The starting design is a 79-residue helical minibinder directed at a serine/threonine protein kinase from Eubacterium. When the two are modelled together, it finds no well-defined position on the kinase.

Target sequence: MYHWLSNVLKEEYSFVKCLKKSEESQVLVYRNKSTQTNIIVRHITSGIDIYEKLLTIKSEYLPQIYEVARGEHEALVLEEYIPGISVGEVLKSGLYTEEGTIKIIKGICDGLTVLHNHNIIHRDIKPDNIMITDSGNVKIIDFNASKEYKMEEEKDTRVLGTTGFAAPEQYGISQSDERTDIYAIGVLINVMLTGEHPSKVMCKGKMKKIVKKAMSINPTDRYQNCEELKNAL

Starting binder sequence: MSKKEELKKLFDEAVEKLKKKFGLSPEQVKFLQVQYPKMKLKSKEALKDFLERLVKYLTEDKEIQKAMRKLIEDFFKKV

Backbone model:
């Protein structure tokens, strides 16, 4: 299947550009020659099982995964191209209003609820992984750091995430669960409102209380799921 | 007229000038219009920078991008 998919890409698609490259993943844009529509092609060495699980999940808050072609130590993933702009890119020009932040965070909560109901923890919620589409809708992207929650495990087997957004348990203290993503939402709210990590500049008012609770060191002191956080906004 | 209302008027005018000059599609106009209400923009300079940053999401053509940024710059010099 890996070889077959590589041939389909050569025959039916044109390479457009590389969006991202790291040791564990490469994110490419290809364009279908006949339809002129774009597609994401991911070359990954980690998170393959998560992308295979995502094949069966449909949500307006997530990109559709079309195909996962597993090789020996790697995979090619065909994924929906999301026309739009990331929150991270917009933040380079200015900050979000409280109202704008609430609308975006509610969309993220809805998308994470879908993932969490399938025992998938994103683990890398940050501005660059949140897309605002041409229609103004929210989509969560990039599942390279994602993990399946397993009740029998006591802690994560890999330390992943982005500094400043990663919850304490991501550093090997205990297993990540859905409250891990809630911590990152707390940081994200503050960055959207202030441009800074809450340890440097904390937002004010009602949102401050939400950020502090979401970021509690002890997961039991956080909102216990995304619906709870959403309802507090 | 409040500062917020003044900035909204300037945004609408800038988008209309871009639309007329470069033939923006309804989808491209909508892209600009859905981003703006979510932003806390406090000055004409912030609004100008915001629009200039969004230009690369309207077209892949670098020469058209330069022309769009020039139009935005010229518009904000007059207001």
């Amino acid at each position: 299947m890996y070889h077959w998919l590589s041939n389909v890409l050569k025959e039916e698609y044109s390479f457009v550009k590389c969006l991202k490259k790291s040791e564990e993943s490469q994110v490419l844009v290809y364009r279908n020659k006949s339809t002129q529509t774009n597609i994401i092609v991911r070359h990954i060495t980690s998170g393959i099982d998560i992308y295979e699980k995502l094949l069966t999940i449909k949500s307006e808050y997530l990109p559709q995964i079309y195909e996962v072609a597993r090789g020996e130590h790697e995979a090619l993933v065909l994924e929906e191209y999301i026309p739009g702009i990331s929150v991270g890119e917009v933040l380079k020009s200015g900050l979000y209003t409280e109202e704008g932040t609430i609308k975006i965070i509610k969309g993220i909560c809805d998308g994470l609820t879908v993932l969490h109901n399938h025992n998938i923890i994103h683990r890398d919620i940050k501005p660059d992984n949140i897309m605002i589409t041409d229609s103004g809708n929210v989509k969560i992207i990039d599942f390279n750091a994602s993990k399946e929650y397993k009740m029998e495990e006591e802690k994560d087997t890999r330390v992943l995430g982005t500094t400043g957004f990663a919850a304490p348990e991501q550093y090997g203290i205990s297993q990540s669960d859905e409250r891990t993503d809630i911590y990152a939402i707390g940081v994200l709210i503050n960055v959207m409102l202030t441009g800074e990590h809450p340890s440097k500049v904390m937002c004010k008012g009602k949102m401050k209380k939400i950020v502090k609770k979401a970021m509690s060191i002890n997961p039991t002191d956080r909102y216990q799921n995304c619906e709870e956080l959403k309802n507090a906004l | 007229m409040s500062k917020k209302e003044e900035l909204k008027k300037l945004f609408d005018e800038a988008v209309e000038k871009l639309k007329k000059k470069f033939g923006l599609s309804p989808e491209q106009v909508k892209f600009l219009q859905v981003q703006y209400p979510k932003m806390k923009l406090k000055s004409k300079e912030a609004l100008k920078d915001f629009l200039e940053r969004l230009v690369k999401y309207l077209t892949e053509d670098k020469e058209i991008q330069k022309a769009m940024r020039k139009l935005i710059e010229d518009f904000f010099k007059k207001v």

Nothing here is measured in the laboratory: both the structures and the effects of the changes are computed predictions. Each mutant is built on the best design so far, and its changes are carried forward only where stated.

## L41N and Y57N

Judged against the starting design, L41N with Y57N confers diminished predicted binding. Asparagine replaces a loop leucine and a helix 3 tyrosine, removing nonpolar surface from the binder. Neither design is placed reliably, so contacts cannot explain the loss.

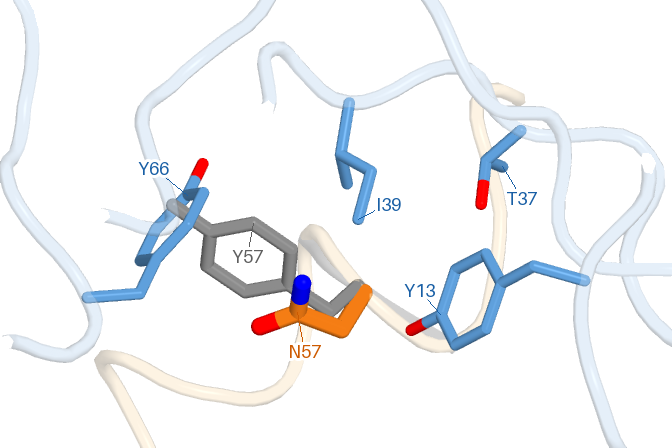
Y57N near target Tyr13, Thr37, Ile39 and Tyr66, with the old binder laid onto the new pose (old side chain gray, new orange, target residues blue). Dashes in these pictures mark polar contacts in a single prediction; the text goes by what most predictions agree on, which may be fewer bonds.

## K38A and F50L

Predicted binding with K38A and F50L improves greatly. The binder now adopts a definite position. Its Ala38, in helix 2, rests against target Tyr96 and forms backbone hydrogen bonds with target Thr97, while its Leu50, in helix 3, meets target Ser93 through packing and a backbone hydrogen bond. Smaller side chains plausibly let the main chain approach, although neither change can be credited alone. Both are carried forward.

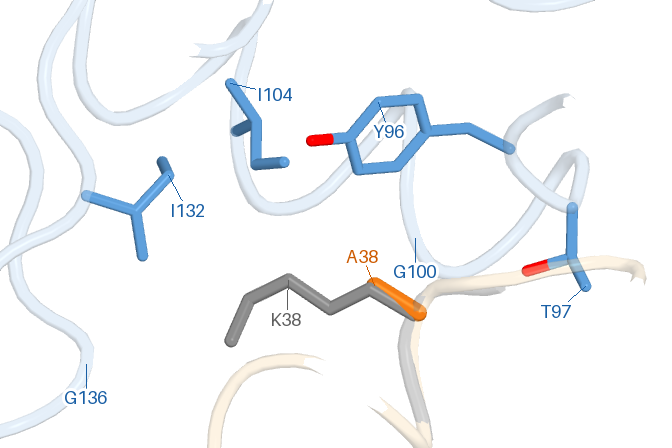
K38A beside target Tyr96, Thr97 and Gly100.

## K30H and L50Y

The computed outcome of K30H with L50Y is a large loss of binding. In helix 2, binder Lys30 lies against target Ser135, whereas histidine only grazes that loop. Binder Tyr50 still meets target Ser93. Binder Gln35 gains a hydrogen bond to target Tyr96 but leaves target Ile85, and binder Val34 leaves target Gly136, suggesting that helix 2 sits less snugly.

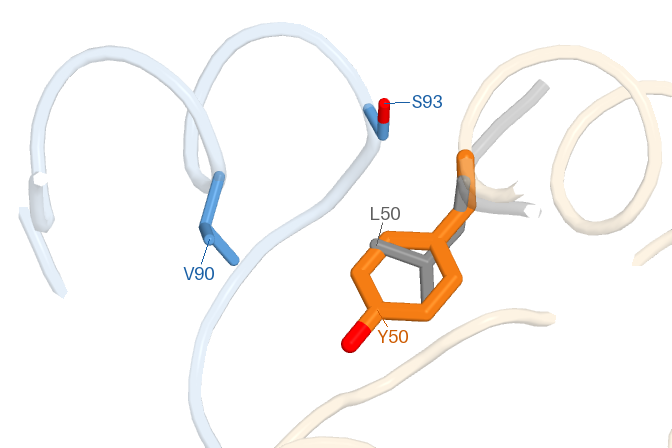
L50Y with target Val90 and Ser93.

## V34H and M39L

For the V34H and M39L mutant, binding is predicted to deteriorate sharply. Binder His34 keeps valine's contact with target Gly136, adds a hydrogen bond to its backbone and reaches target Ser135, which binder Lys30 no longer touches. In the binder loop, Met39 spans target Val90, Gly94 and Tyr96, but the shorter, branched leucine misses Gly94. The added hydrogen bond apparently cannot offset the disturbed packing.

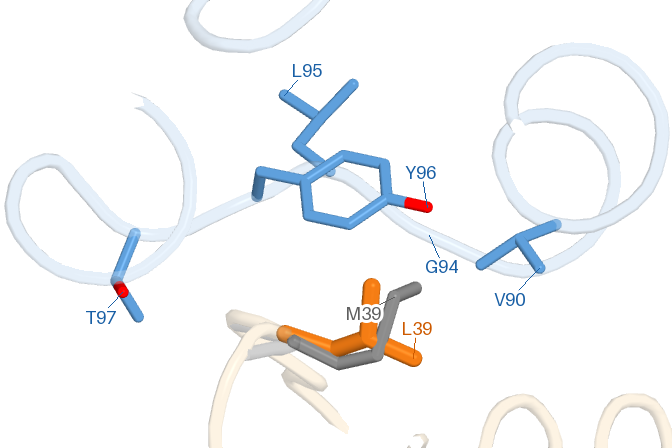
M39L among target Val90, Gly94 and Tyr96.

## K30N and E60F

If the binder undergoes K30N and E60F, its complex with the target is expected to form more readily. Binder Asn30 exchanges lysine's contact with target Ser135 for a hydrogen bond to the backbone of target Asp134. At binder loop position 60, a salt bridge to target Lys17 gives way to a ring lying across target Val16, Lys17, Val29 and Tyr81. Covering this largely nonpolar patch may be worth more than the ion pair, though the two changes are not separated. Both join the best design so far.

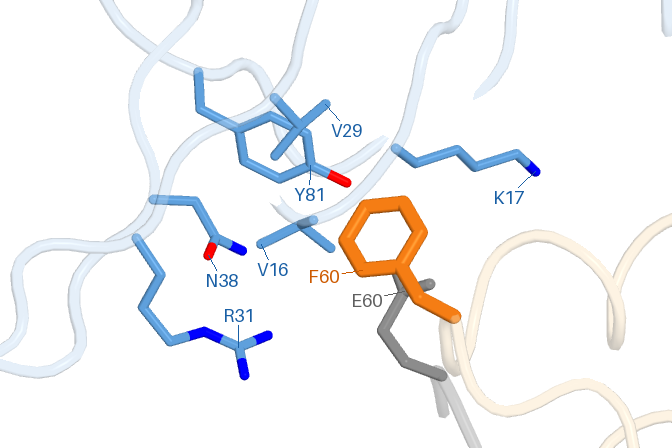
E60F with target Val16, Lys17, Val29 and Tyr81.

## N30K and D49S

Against the best design so far, N30K with D49S confers weaker predicted binding. The restored binder Lys30 returns to target Ser135 and forfeits the hydrogen bond to target Asp134. In helix 3, binder Ser49 hydrogen-bonds to target Ser93, as aspartate does, and adds a backbone bond. The loss at position 30 is therefore the likelier cause.

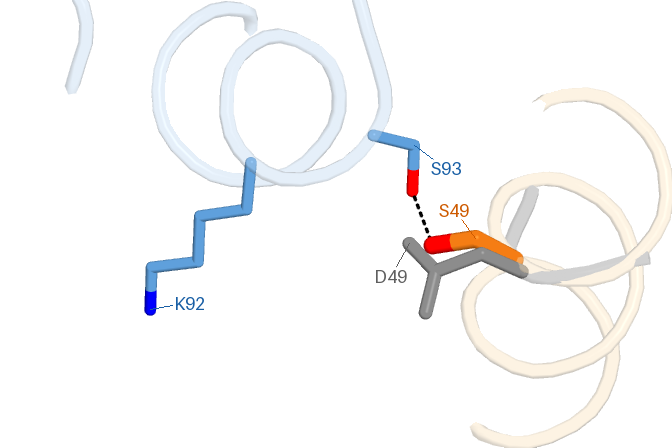
D49S beside target Lys92 and Ser93.

## E27P and L50K

Modelled binding with E27P and L50K worsens greatly, and the binder loses its defined position. Beforehand, its Glu27 only brushes target Asp134, and its Leu50 lies against target Ser93. Lysine may bring a charge into a closely packed spot, and proline may alter the start of helix 2, but no reliable contacts remain to test either idea.

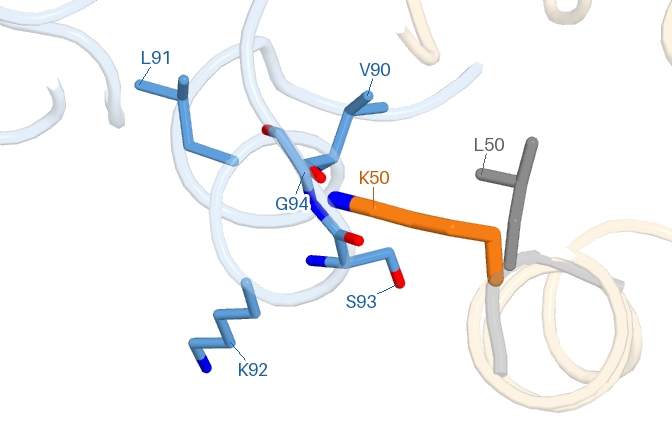
L50K laid onto the earlier design's pose, near target Val90, Ser93 and Gly94.

## M39L and K40T

The predicted outcome of M39L with K40T is a large loss of binding. Binder Leu39 again misses target Gly94. Its loop neighbour Thr40 retains the main-chain hydrogen bond with target Leu95 but lacks lysine's packing against target Thr97. The disturbance seems to spread to both flanking helices: binder Gln35 leaves target Ile85 and Ile132, and binder Arg53 loses its packing against target Glu89.

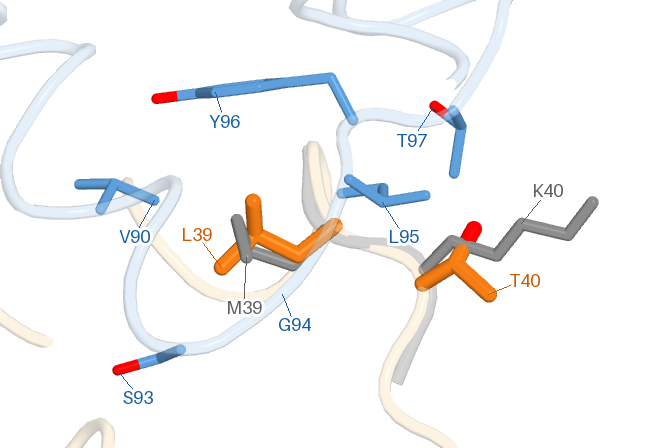
M39L and K40T with target Val90, Gly94, Leu95, Tyr96 and Thr97.

## Q35M and L41N

For the Q35M and L41N mutant, predicted binding deteriorates severely, with no dependable placement. Before the changes, binder Gln35 lies against target Ile85 and Ile132, while binder Leu41 scarcely reaches target Ser93. Methionine would seem suited to two isoleucines, so the contacts do not explain the result. The glutamine amide or the leucine may instead help to shape the binder.

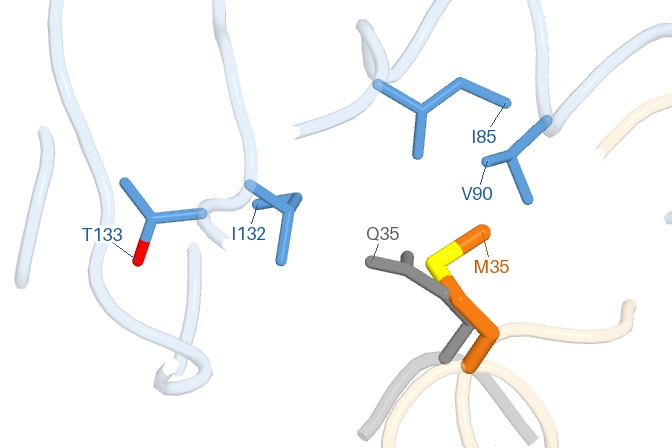
Q35M laid onto the earlier design's pose, near target Ile85 and Ile132.

## M39Q and F60P

With M39Q and F60P, the complex is expected to form far less readily. No clear arrangement survives. Glutamine has about the reach of binder Met39 but would bring a polar amide to target Val90 and Tyr96, and proline probably cannot cover the patch beneath binder Phe60. Two nonpolar contacts may thus fail together.

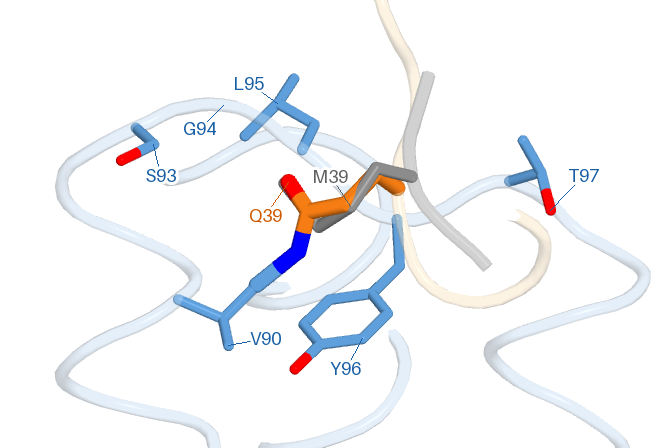
M39Q near target Val90, Gly94 and Tyr96.

## V34I and L50V

Relative to the best design so far, V34I with L50V confers greatly diminished predicted binding, and the binder's position becomes uncertain. Isoleucine may crowd target Gly136 where binder Val34 fits, while valine at binder position 50 has less reach toward target Ser93 and favors a helix less than leucine. Preserving hydrophobic character is apparently not enough.

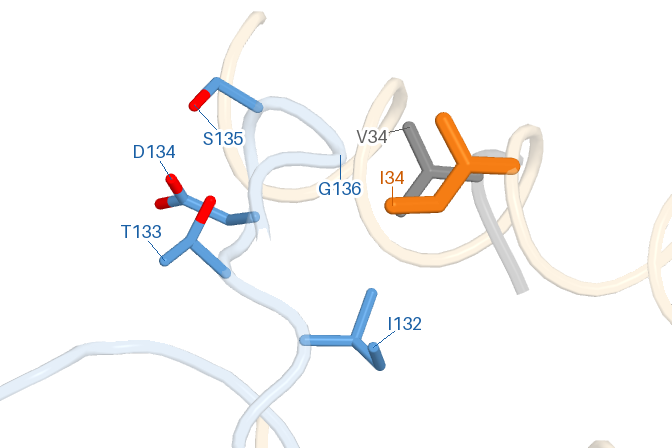
V34I beside target Ser135 and Gly136.

## E27K and F31I

Predicted binding with E27K and F31I worsens. Binder position 27 stays marginal to target Asp134 despite the charge reversal. In helix 2, binder Phe31 covers target Gly84, Ile85 and Asp134, and isoleucine trades Gly84 for Pro83. Binder Asn30 now touches target Asp134 without a hydrogen bond, and binder Met39 leaves target Tyr96. A new salt bridge from binder Lys56 to target Glu89 seems insufficient compensation.

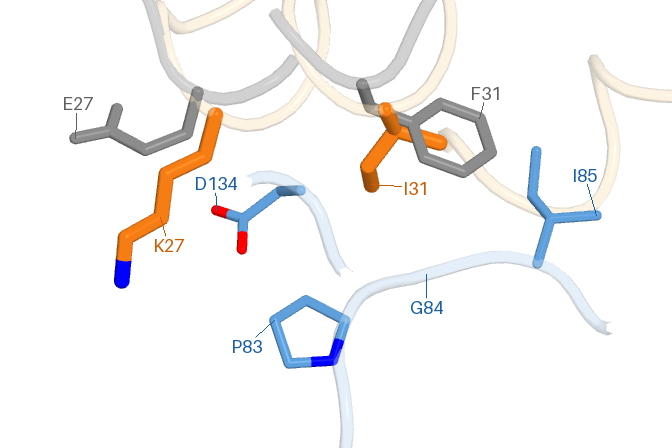
F31I and E27K with target Pro83, Gly84, Ile85 and Asp134.

## M39I and L50M

The modelled outcome of M39I with L50M is a steep loss of binding. Binder Ile39 keeps only target Val90 of methionine's three partners. Target Thr97 loses a hydrogen bond from binder Ala38 and packing from binder Lys40, and binder Gln35 leaves target Ile132. Branching near the backbone may unseat the loop, outweighing new contacts from binder Met50 to target Val90 and from binder Lys56 to target Glu89.

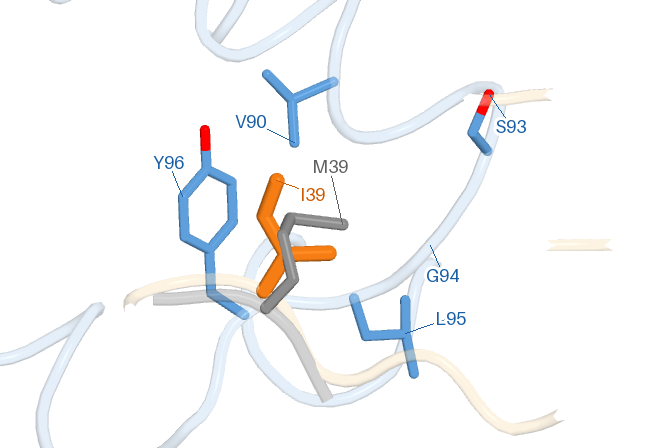
M39I among target Val90, Gly94 and Tyr96.

## Q33E and F60K

For the Q33E and F60K mutant, computed binding deteriorates greatly, and the binder no longer settles in one place. Its Gln33, in helix 2, has no consistent target partner, so suspicion falls on position 60, where lysine removes the ring and would put a positive charge near target Lys17. An indirect effect of Q33E remains possible.

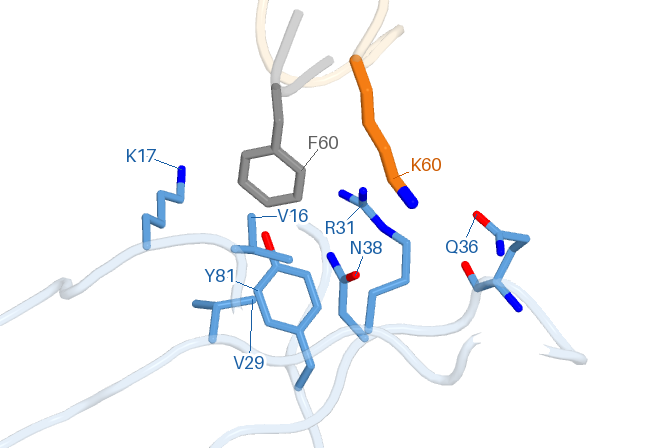
F60K near target Val16, Lys17, Val29, Arg31 and Tyr81.

## M39I and R53S

If the binder undergoes M39I and R53S, the complex is predicted to form much less readily, and its geometry is unresolved. Beforehand, binder Arg53 in helix 3 forms a salt bridge with target Glu89, hydrogen-bonds to target Ser93 and lies along target Lys92 despite their like charges. Serine is probably too short to replace this network, but its effect cannot be separated from that of losing binder Met39.

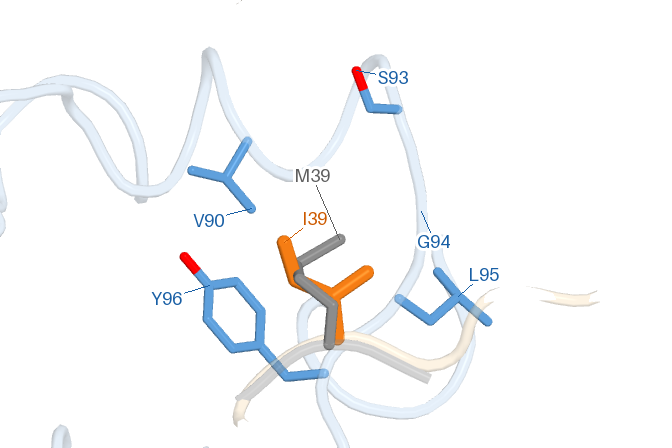
M39I with target Val90, Ser93, Gly94 and Tyr96.

## A38P and F60N

Judged against the best design so far, A38P with F60N confers diminished predicted binding. Binder Pro38 preserves alanine's contacts with target Tyr96 and Thr97 and adds target Gly100. Binder Asn60 offers a hydrogen bond to target Lys17 in place of broad aromatic packing, the more plausible source of the decline.

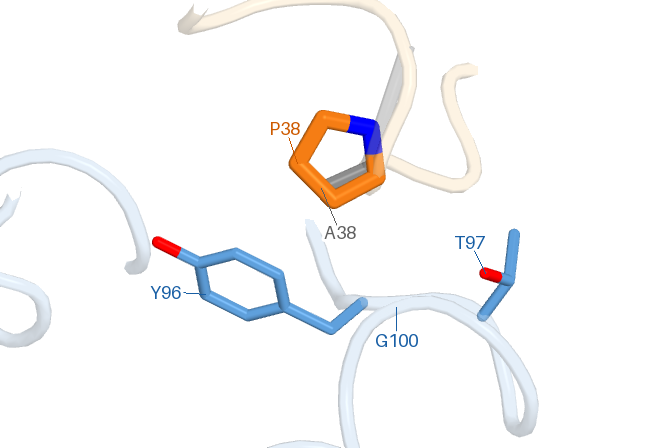
A38P beside target Tyr96, Thr97 and Gly100.

## E27N and Y57I

Binding with E27N and Y57I is predicted to worsen. Binder position 27 again only skims target Asp134. Binder Tyr57 spans target Ile85 and Glu89, whereas isoleucine reaches only Ile85. Contacts from binder Gln35 to target Ile132 and from binder Lys40 to target Thr97 also lapse, suggesting that the ring helps to seat the wider interface.

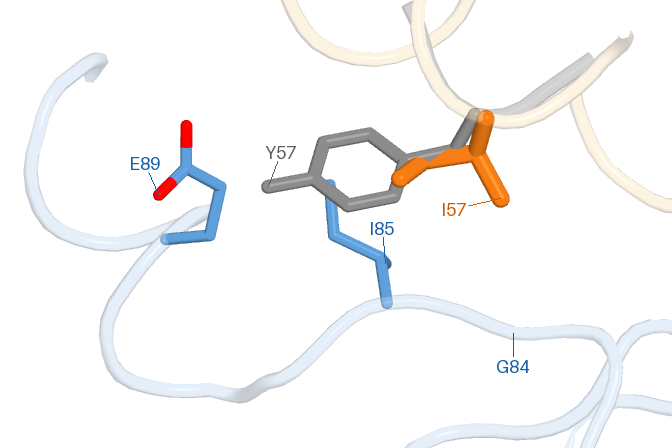
Y57I with target Gly84, Ile85 and Glu89.

## What the target wants from a binder

The best design overall carries K30N, K38A, F50L and E60F. It has a confidently modelled interface and is predicted to bind far better than the starting design.

Final binder sequence: MSKKEELKKLFDEAVEKLKKKFGLSPEQVNFLQVQYPAMKLKSKEALKDLLERLVKYLTFDKEIQKAMRKLIEDFFKKV

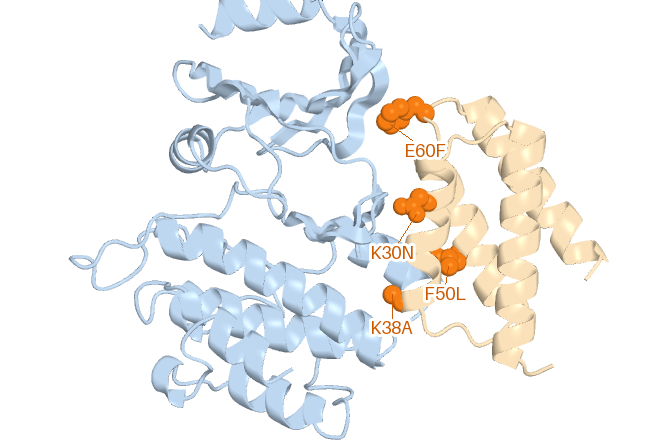
The final complex, with the target pale blue, the binder pale orange and the side chains that differ from the start as orange spheres.

The predictions favor close backbone contact with target Leu95 and Thr97, made by binder Lys40 and a compact residue such as alanine at position 38. Between them, they prefer a flexible, unbranched Met39 reaching target Val90, Gly94 and Tyr96. Along binder helix 2, they favor Asn30 for its hydrogen bond to target Asp134, an aromatic Phe31 over target Gly84, a small Val34 against target Gly136, and Gln35 beside target Ile85 and Ile132.

In binder helix 3, the favored design surrounds target Ser93 with a hydrogen-bonding Asp49, a medium-sized nonpolar Leu50 and a long, positive Arg53 that also pairs with target Glu89. Binder Leu54 and Tyr57 cover target Ile85, and binder Phe60 supplies a ring for the patch around target Val16, Val29 and Tyr81.

The predictions disfavor branched or polar residues at binder position 39, polar residues or proline at 60, larger residues at 34, and replacement of Leu50 or the interface rings. Because every mutant carries two changes, these preferences are inferences, best supported where they recur, as at positions 39, 50 and 60. In several mutants, a new hydrogen bond or salt bridge fails to rescue predicted binding when close packing is lost.